# Mutating a helical minibinder against an AlkX domain

The binder covers a largely helical surface of the AlkX C-terminal domain-containing protein, an HTH-type transcriptional regulator from Nocardioides albidus. Hydrophobic side chains line the middle of this surface, and charged ones surround them. All structures are models, and every effect on binding is predicted from a score of the modelled interface, not measured.

Target: MLVGHADDPRTGLEEGLRLFLETAAEDPLIGRVRSGDAHHDLVRIVTTDAAPLLVRVAEHLETAATAAWPHVDPATRGELARVLARLAVGYVTMPPEYDDSPAAIAAGLSVLLAPR

Starting binder: SEEELKEIKELKERYKKLGEKAEKTFDKKYENDPEFKKKIKKEADAIVKSGELSPEEAEEVAKKNVKKIAKALIKVYLDLLEFAEERVRERERQ

The 94-residue binder lays helix 3 across this surface, with helices 1 and 2 reaching the margins. Mutations always refer to the binder, and each design is compared with the reference, the best design so far.

## Y77R

Y77R is favored by the calculation and becomes the reference. On helix 3, the tyrosine lay against target F20, T23, A24 and I30, with backbone hydrogen bonds to F20 and A24. Arginine bonds to the backbone of target A24 and D27 and touches V92. A flexible, positive hydrogen-bond donor may suit this acidic edge better than a ring.

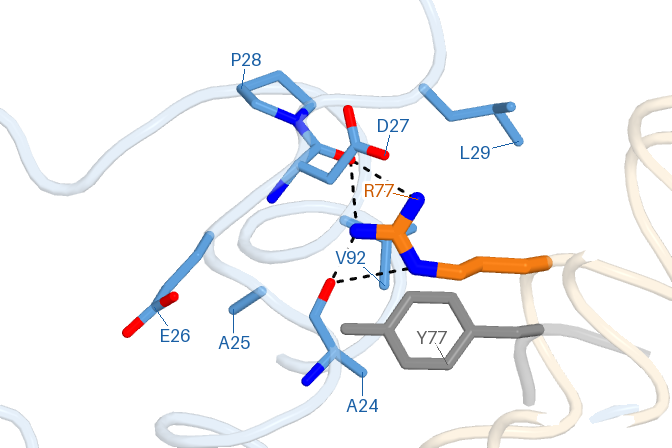
Y77R near target A24, D27 and V92, with the old side chain gray, the new one orange and target residues blue. Only one of the repeated predictions is pictured each time, with dashes for its possible hydrogen bonds; the text goes by what most predictions agree on, which may be fewer bonds.

## E43N

E43N is about level by the score and is not kept. This helix 2 position trades contact with target A6 and T11 for hydrogen bonds to D7 and the D8 backbone. Binder I47 meanwhile loses target H5 and A6, possibly offsetting the gain.

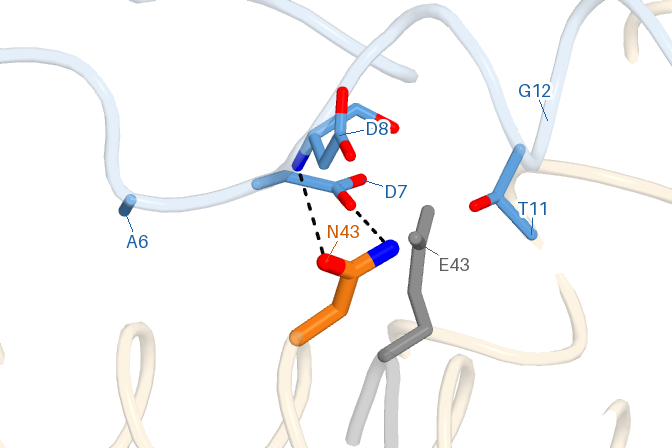
E43N beside target A6, D7, D8 and T11.

## F36H+I69A

F36H+I69A is strongly disfavored, and the reference stands. Binder F36 on helix 2 rested against target E15, while I69 on helix 3 met target G16, A64 and W69. The mutant cannot be placed reliably on the target. Lost hydrophobic bulk is a plausible cause, but neither mutation is isolated.

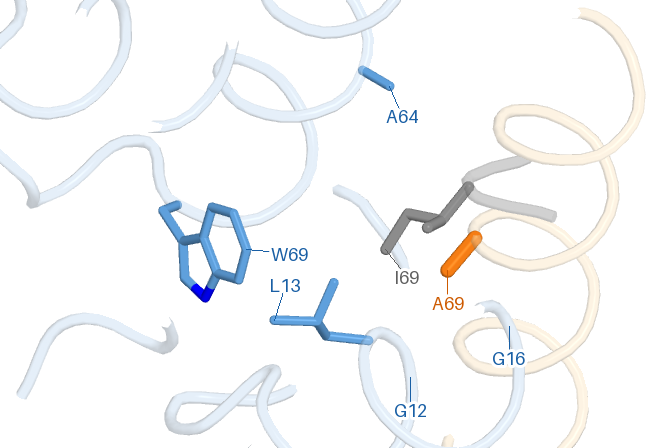
I69A with target G16, A64 and W69.

## I8F

The calculation is essentially indifferent to I8F, which is dropped. The helix 1 isoleucine only grazed target A38, whereas phenylalanine reaches both V33 and A38. Binder E7 loses its hydrogen bond to the target S35 backbone, and the added contact brings no clear predicted benefit.

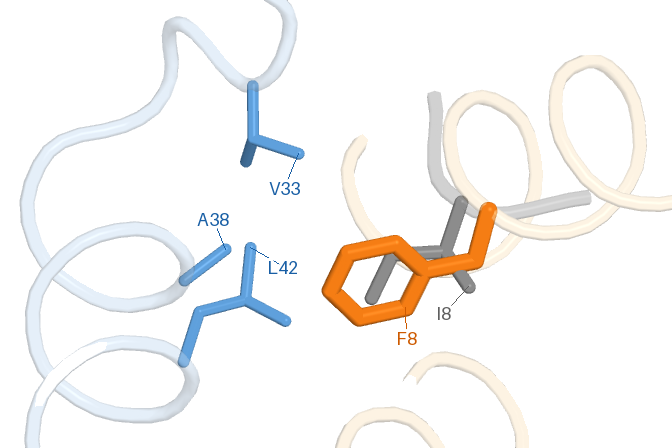
I8F next to target V33 and A38.

## V66R

V66R is expected to hurt badly and is discarded. The helix 3 valine sat against target E15. Arginine instead meets target T11 and G12 and hydrogen-bonds to the D8 backbone, and the binder settles differently. A long, charged side chain probably fits poorly so close to the target helix.

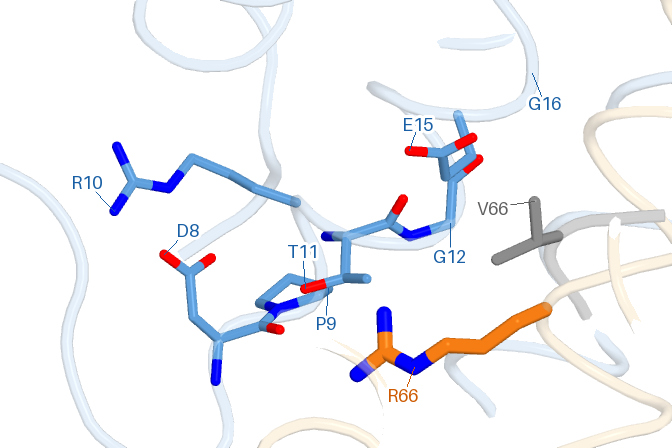
V66R among target D8, T11, G12 and E15.

## E43L+S50T

E43L+S50T is far inferior by the score and is set aside. On helix 2, E43 touched target A6 and T11, and S50 hydrogen-bonded to the target H5 backbone. No dependable binding arrangement emerges for the mutant, so the contacts cannot say which mutation is responsible.

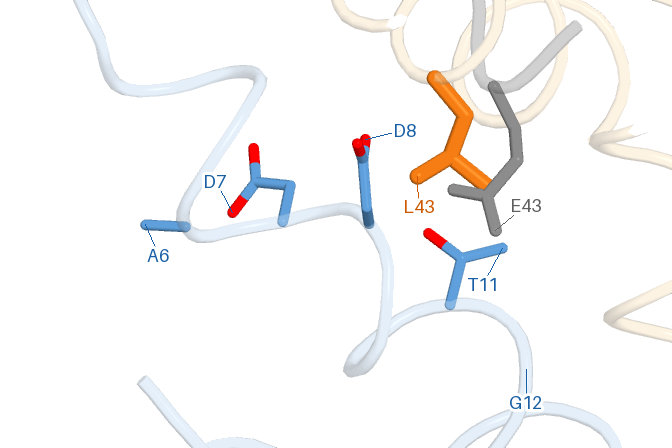
E43L near target A6 and T11.

## I47V

I47V is expected to make little difference, and I47 stays. Shortening this helix 2 side chain removes consistent contact with target G4, H5 and A6, which suggests that this contact contributes little.

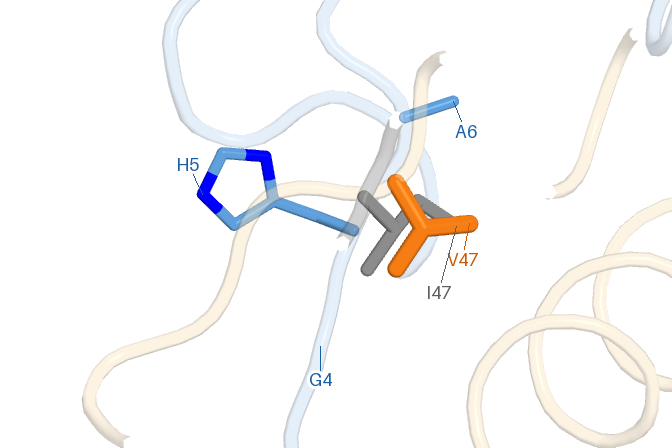
I47V opposite target G4, H5 and A6.

## K75I

The calculation disfavors K75I, so K75 remains. The helix 3 lysine lay along target H60, but isoleucine finds no regular partner and the binder moves. The shorter, branched side chain may lack the necessary reach.

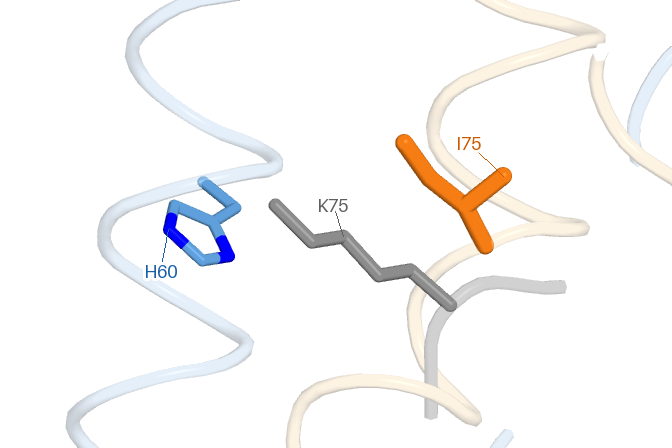
K75I and target H60.

## S50H

S50H scores much like the reference and is not adopted. At this helix 2 position, a hydrogen bond to the target H5 backbone gives way to one with D7, plus contact with H71. The exchange appears roughly even.

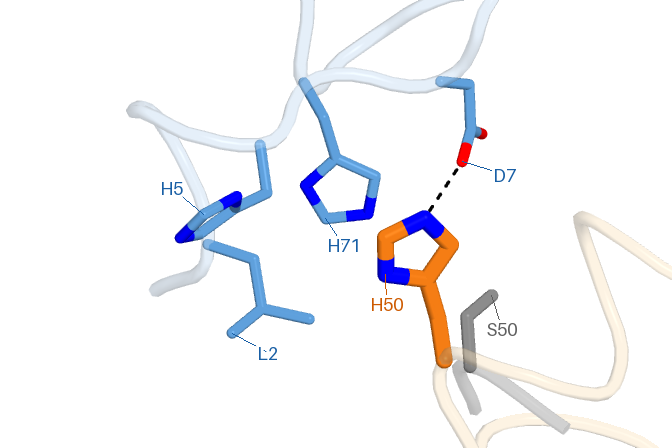
S50H with target H5, D7 and H71.

## E43L+I69V

E43L+I69V is inferior by the score and goes no further. Binder L43 keeps target T11 and exchanges A6 for D8. Binder V69 retains target G16 but loses A64 and W69, and binder A72 loses target L61. Thinner hydrophobic contact could explain the decline, although E43L also appears in another disfavored pair and may contribute.

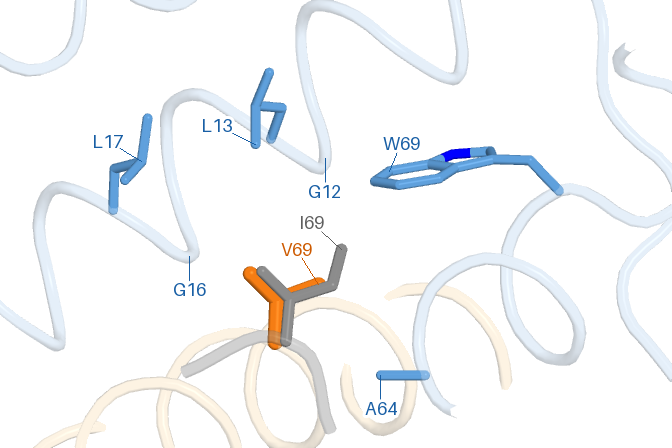
I69V facing target G16, A64 and W69.

## E4Q+L53I

E4Q+L53I is neutral in the calculation, and neither mutation is retained. On helix 1, glutamine removes a like charge near target D37, but the hydrogen bond to the A38 backbone also disappears. In a binder loop, I53 only brushes target V3, which leucine contacted more fully.

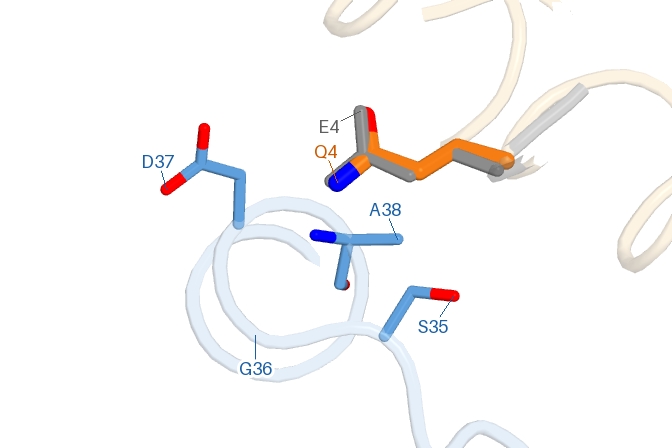
E4Q beside target S35, D37 and A38.

## F83I

F83I is superior by the score and joins Y77R in the reference. On helix 3, isoleucine meets the same target residues as phenylalanine: I45, P52, L53 and R56. Binder E86 gains a salt bridge to target R56, while binder R14 and Y15 lose their bonds to target D27. The compact aliphatic side chain may fit better, though the contacts alone do not establish why.

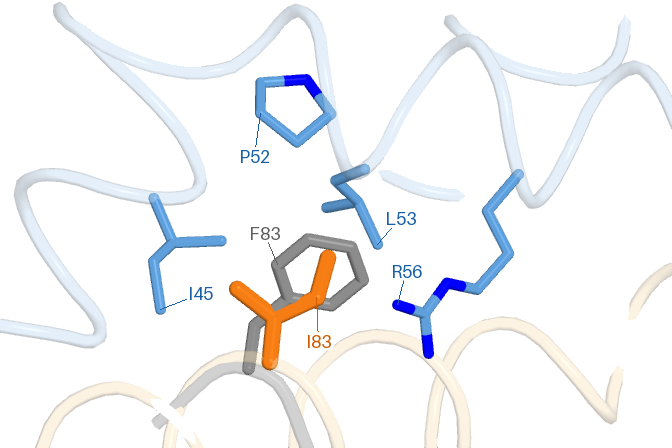
F83I among target I45, P52, L53 and R56.

## R14Y

R14Y is expected neither to help nor to hurt appreciably, and is left out. It removes a helix 1 positive charge near target R32, but tyrosine makes no lasting contact. Binder E7 and Y15 gain interactions as binder E4 loses some, apparently in balance.

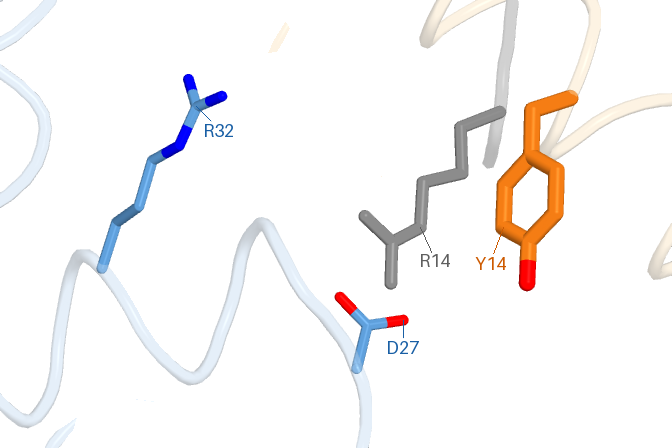
R14Y near target D27 and R32.

## K39I

K39I is heavily disfavored by the calculation, and the lysine stays. On helix 2, K39 formed salt bridges with target E14 and E15. Isoleucine preserves the contact with target T11 and E15 but cannot pair with the acids, so charge is probably what matters here.

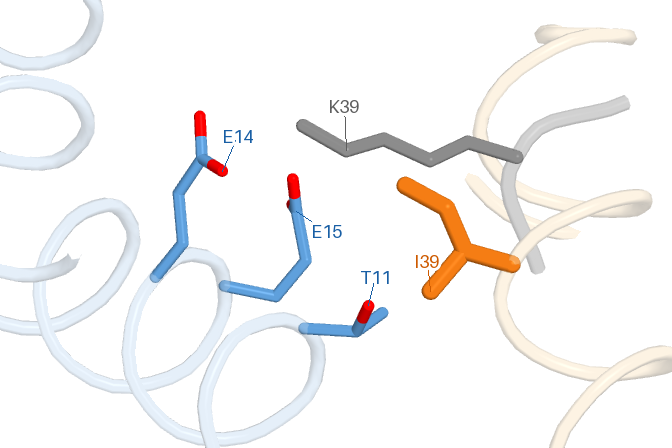
K39I with target T11, E14 and E15.

## D79R

By the score, D79R is far inferior, and it is rejected. Like the helix 3 aspartate, arginine touches target R56 and V57 and hydrogen-bonds to H60. However, it brings a large positive group beside target R56, and repulsion or crowding may explain both the penalty and the binder's altered placement.

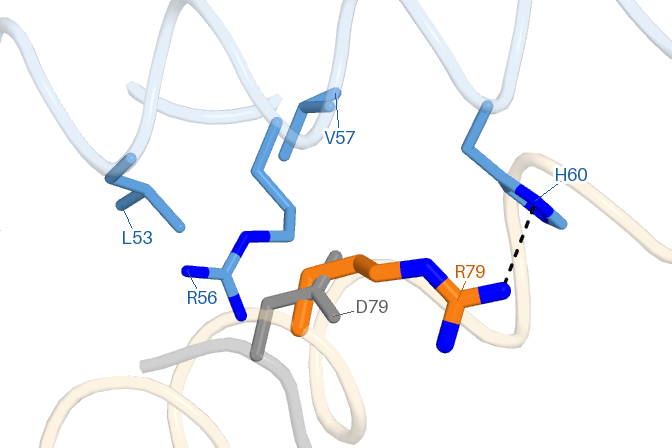
D79R next to target R56, V57 and H60.

## R91Y

R91Y is expected to hurt and is not carried forward. Near the end of helix 3, tyrosine keeps contact with target D37 but forfeits the salt bridge to D41, and binder E86 loses its bridge to target R56. These losses seem to outweigh removing a like charge near target R44.

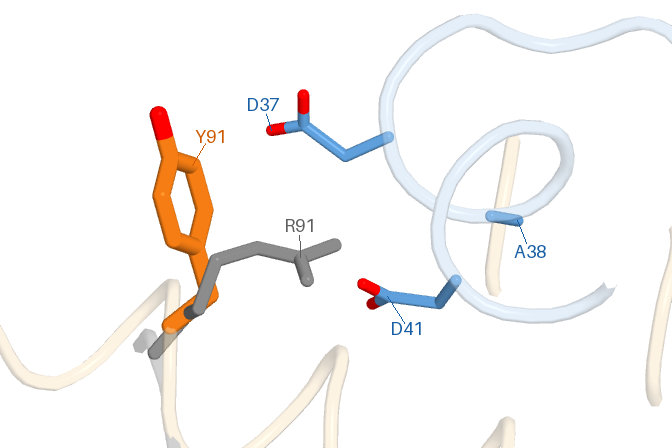
R91Y beside target D37 and D41.

## D79I+R87Y

D79I+R87Y roughly ties with the reference, which is unchanged. Binder I79 touches target R56, V57 and H60 without the hydrogen bond. Further along helix 3, Y87 keeps target D41 and I45 but gives up the salt bridge to D49. In this pairing, at least, position 79 does not need an acid.

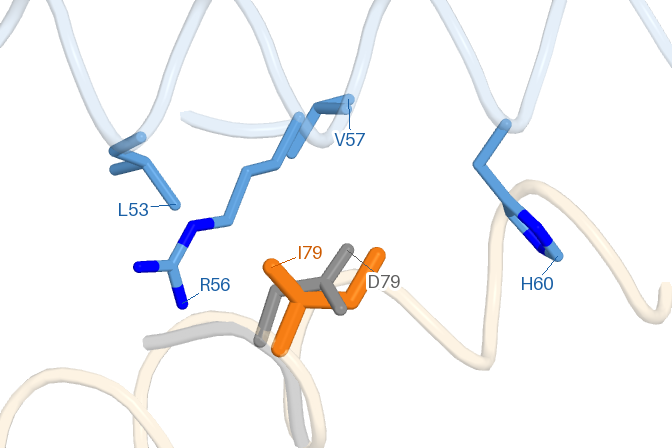
D79I against target R56, V57 and H60.

## N65Q+K68L

The calculation favors N65Q+K68L, and both helix 3 mutations enter the reference. Where asparagine simply touched target A68, the longer glutamine also hydrogen-bonds to its backbone and reaches W69. Leucine meets target A67 and A68, where lysine met A64 and A67. Better reach and a nonpolar partner for the alanines are both plausible explanations, and their contributions cannot be separated.

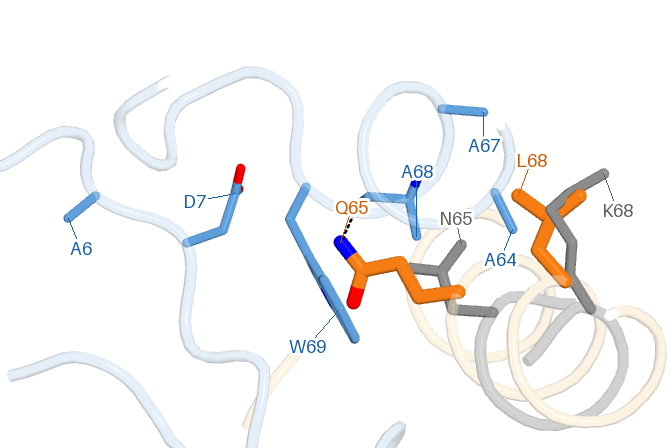
N65Q+K68L with target A64, A67, A68 and W69.

## V66R, revisited

On the updated reference, V66R is again strongly disfavored and is dropped. Valine now sits against target T11 and G12, whereas arginine hardly reaches G12. Binder K39 also loses its salt bridges to target E14 and E15. Both attempts suggest that arginine is a poor fit here.

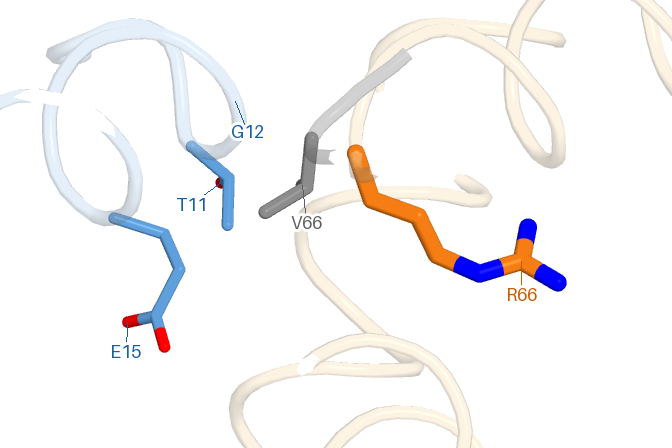
V66R near target T11, G12 and E15.

## The resulting design

The best design carries N65Q+K68L+Y77R+F83I. It is far superior to the start by the score, and its interface is predicted with confidence.

Final binder: SEEELKEIKELKERYKKLGEKAEKTFDKKYENDPEFKKKIKKEADAIVKSGELSPEEAEEVAKKQVKLIAKALIKVRLDLLEIAEERVRERERQ

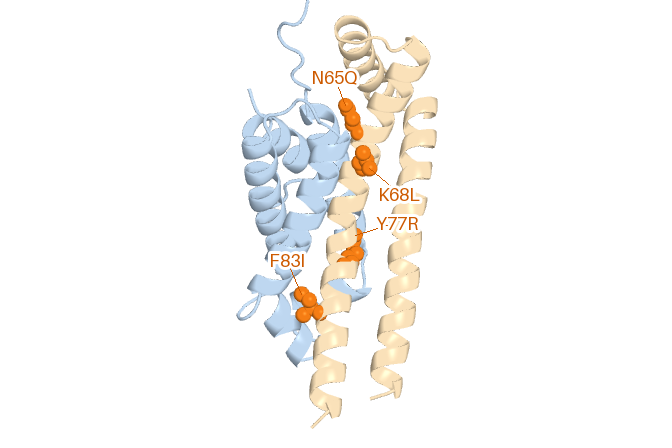
The final complex, with the target pale blue, the binder pale orange and side chains that differ from the start as orange spheres.

## What this target wants from a binder

The predictions favor a helix with an aliphatic face. Binder V66 covers target T11 and G12, I69 meets target A64 and W69, and I83 sits among target I45, P52 and L53. Binder L73, V76 and L80 complete this face in the models, although they are never mutated. The pair Q65 and L68 extends it over the target patch from A67 to W69.

Around that face, the predictions favor long, basic side chains: binder K39 for target E14 and E15, R91 for target D41, and K75 along target H60. Binder R77 also belongs here, and in the final model it forms a salt bridge with target D27 and hydrogen-bonds to T23.

The calculation argues against arginine at binder positions 66 and 79, isoleucine at 39 or 75, and tyrosine at 91. Shrinking binder I69 and introducing E43L also look risky, though both appear only in combinations. Contacts added at the margins, as with I8F, E43N and S50H, bring little predicted gain.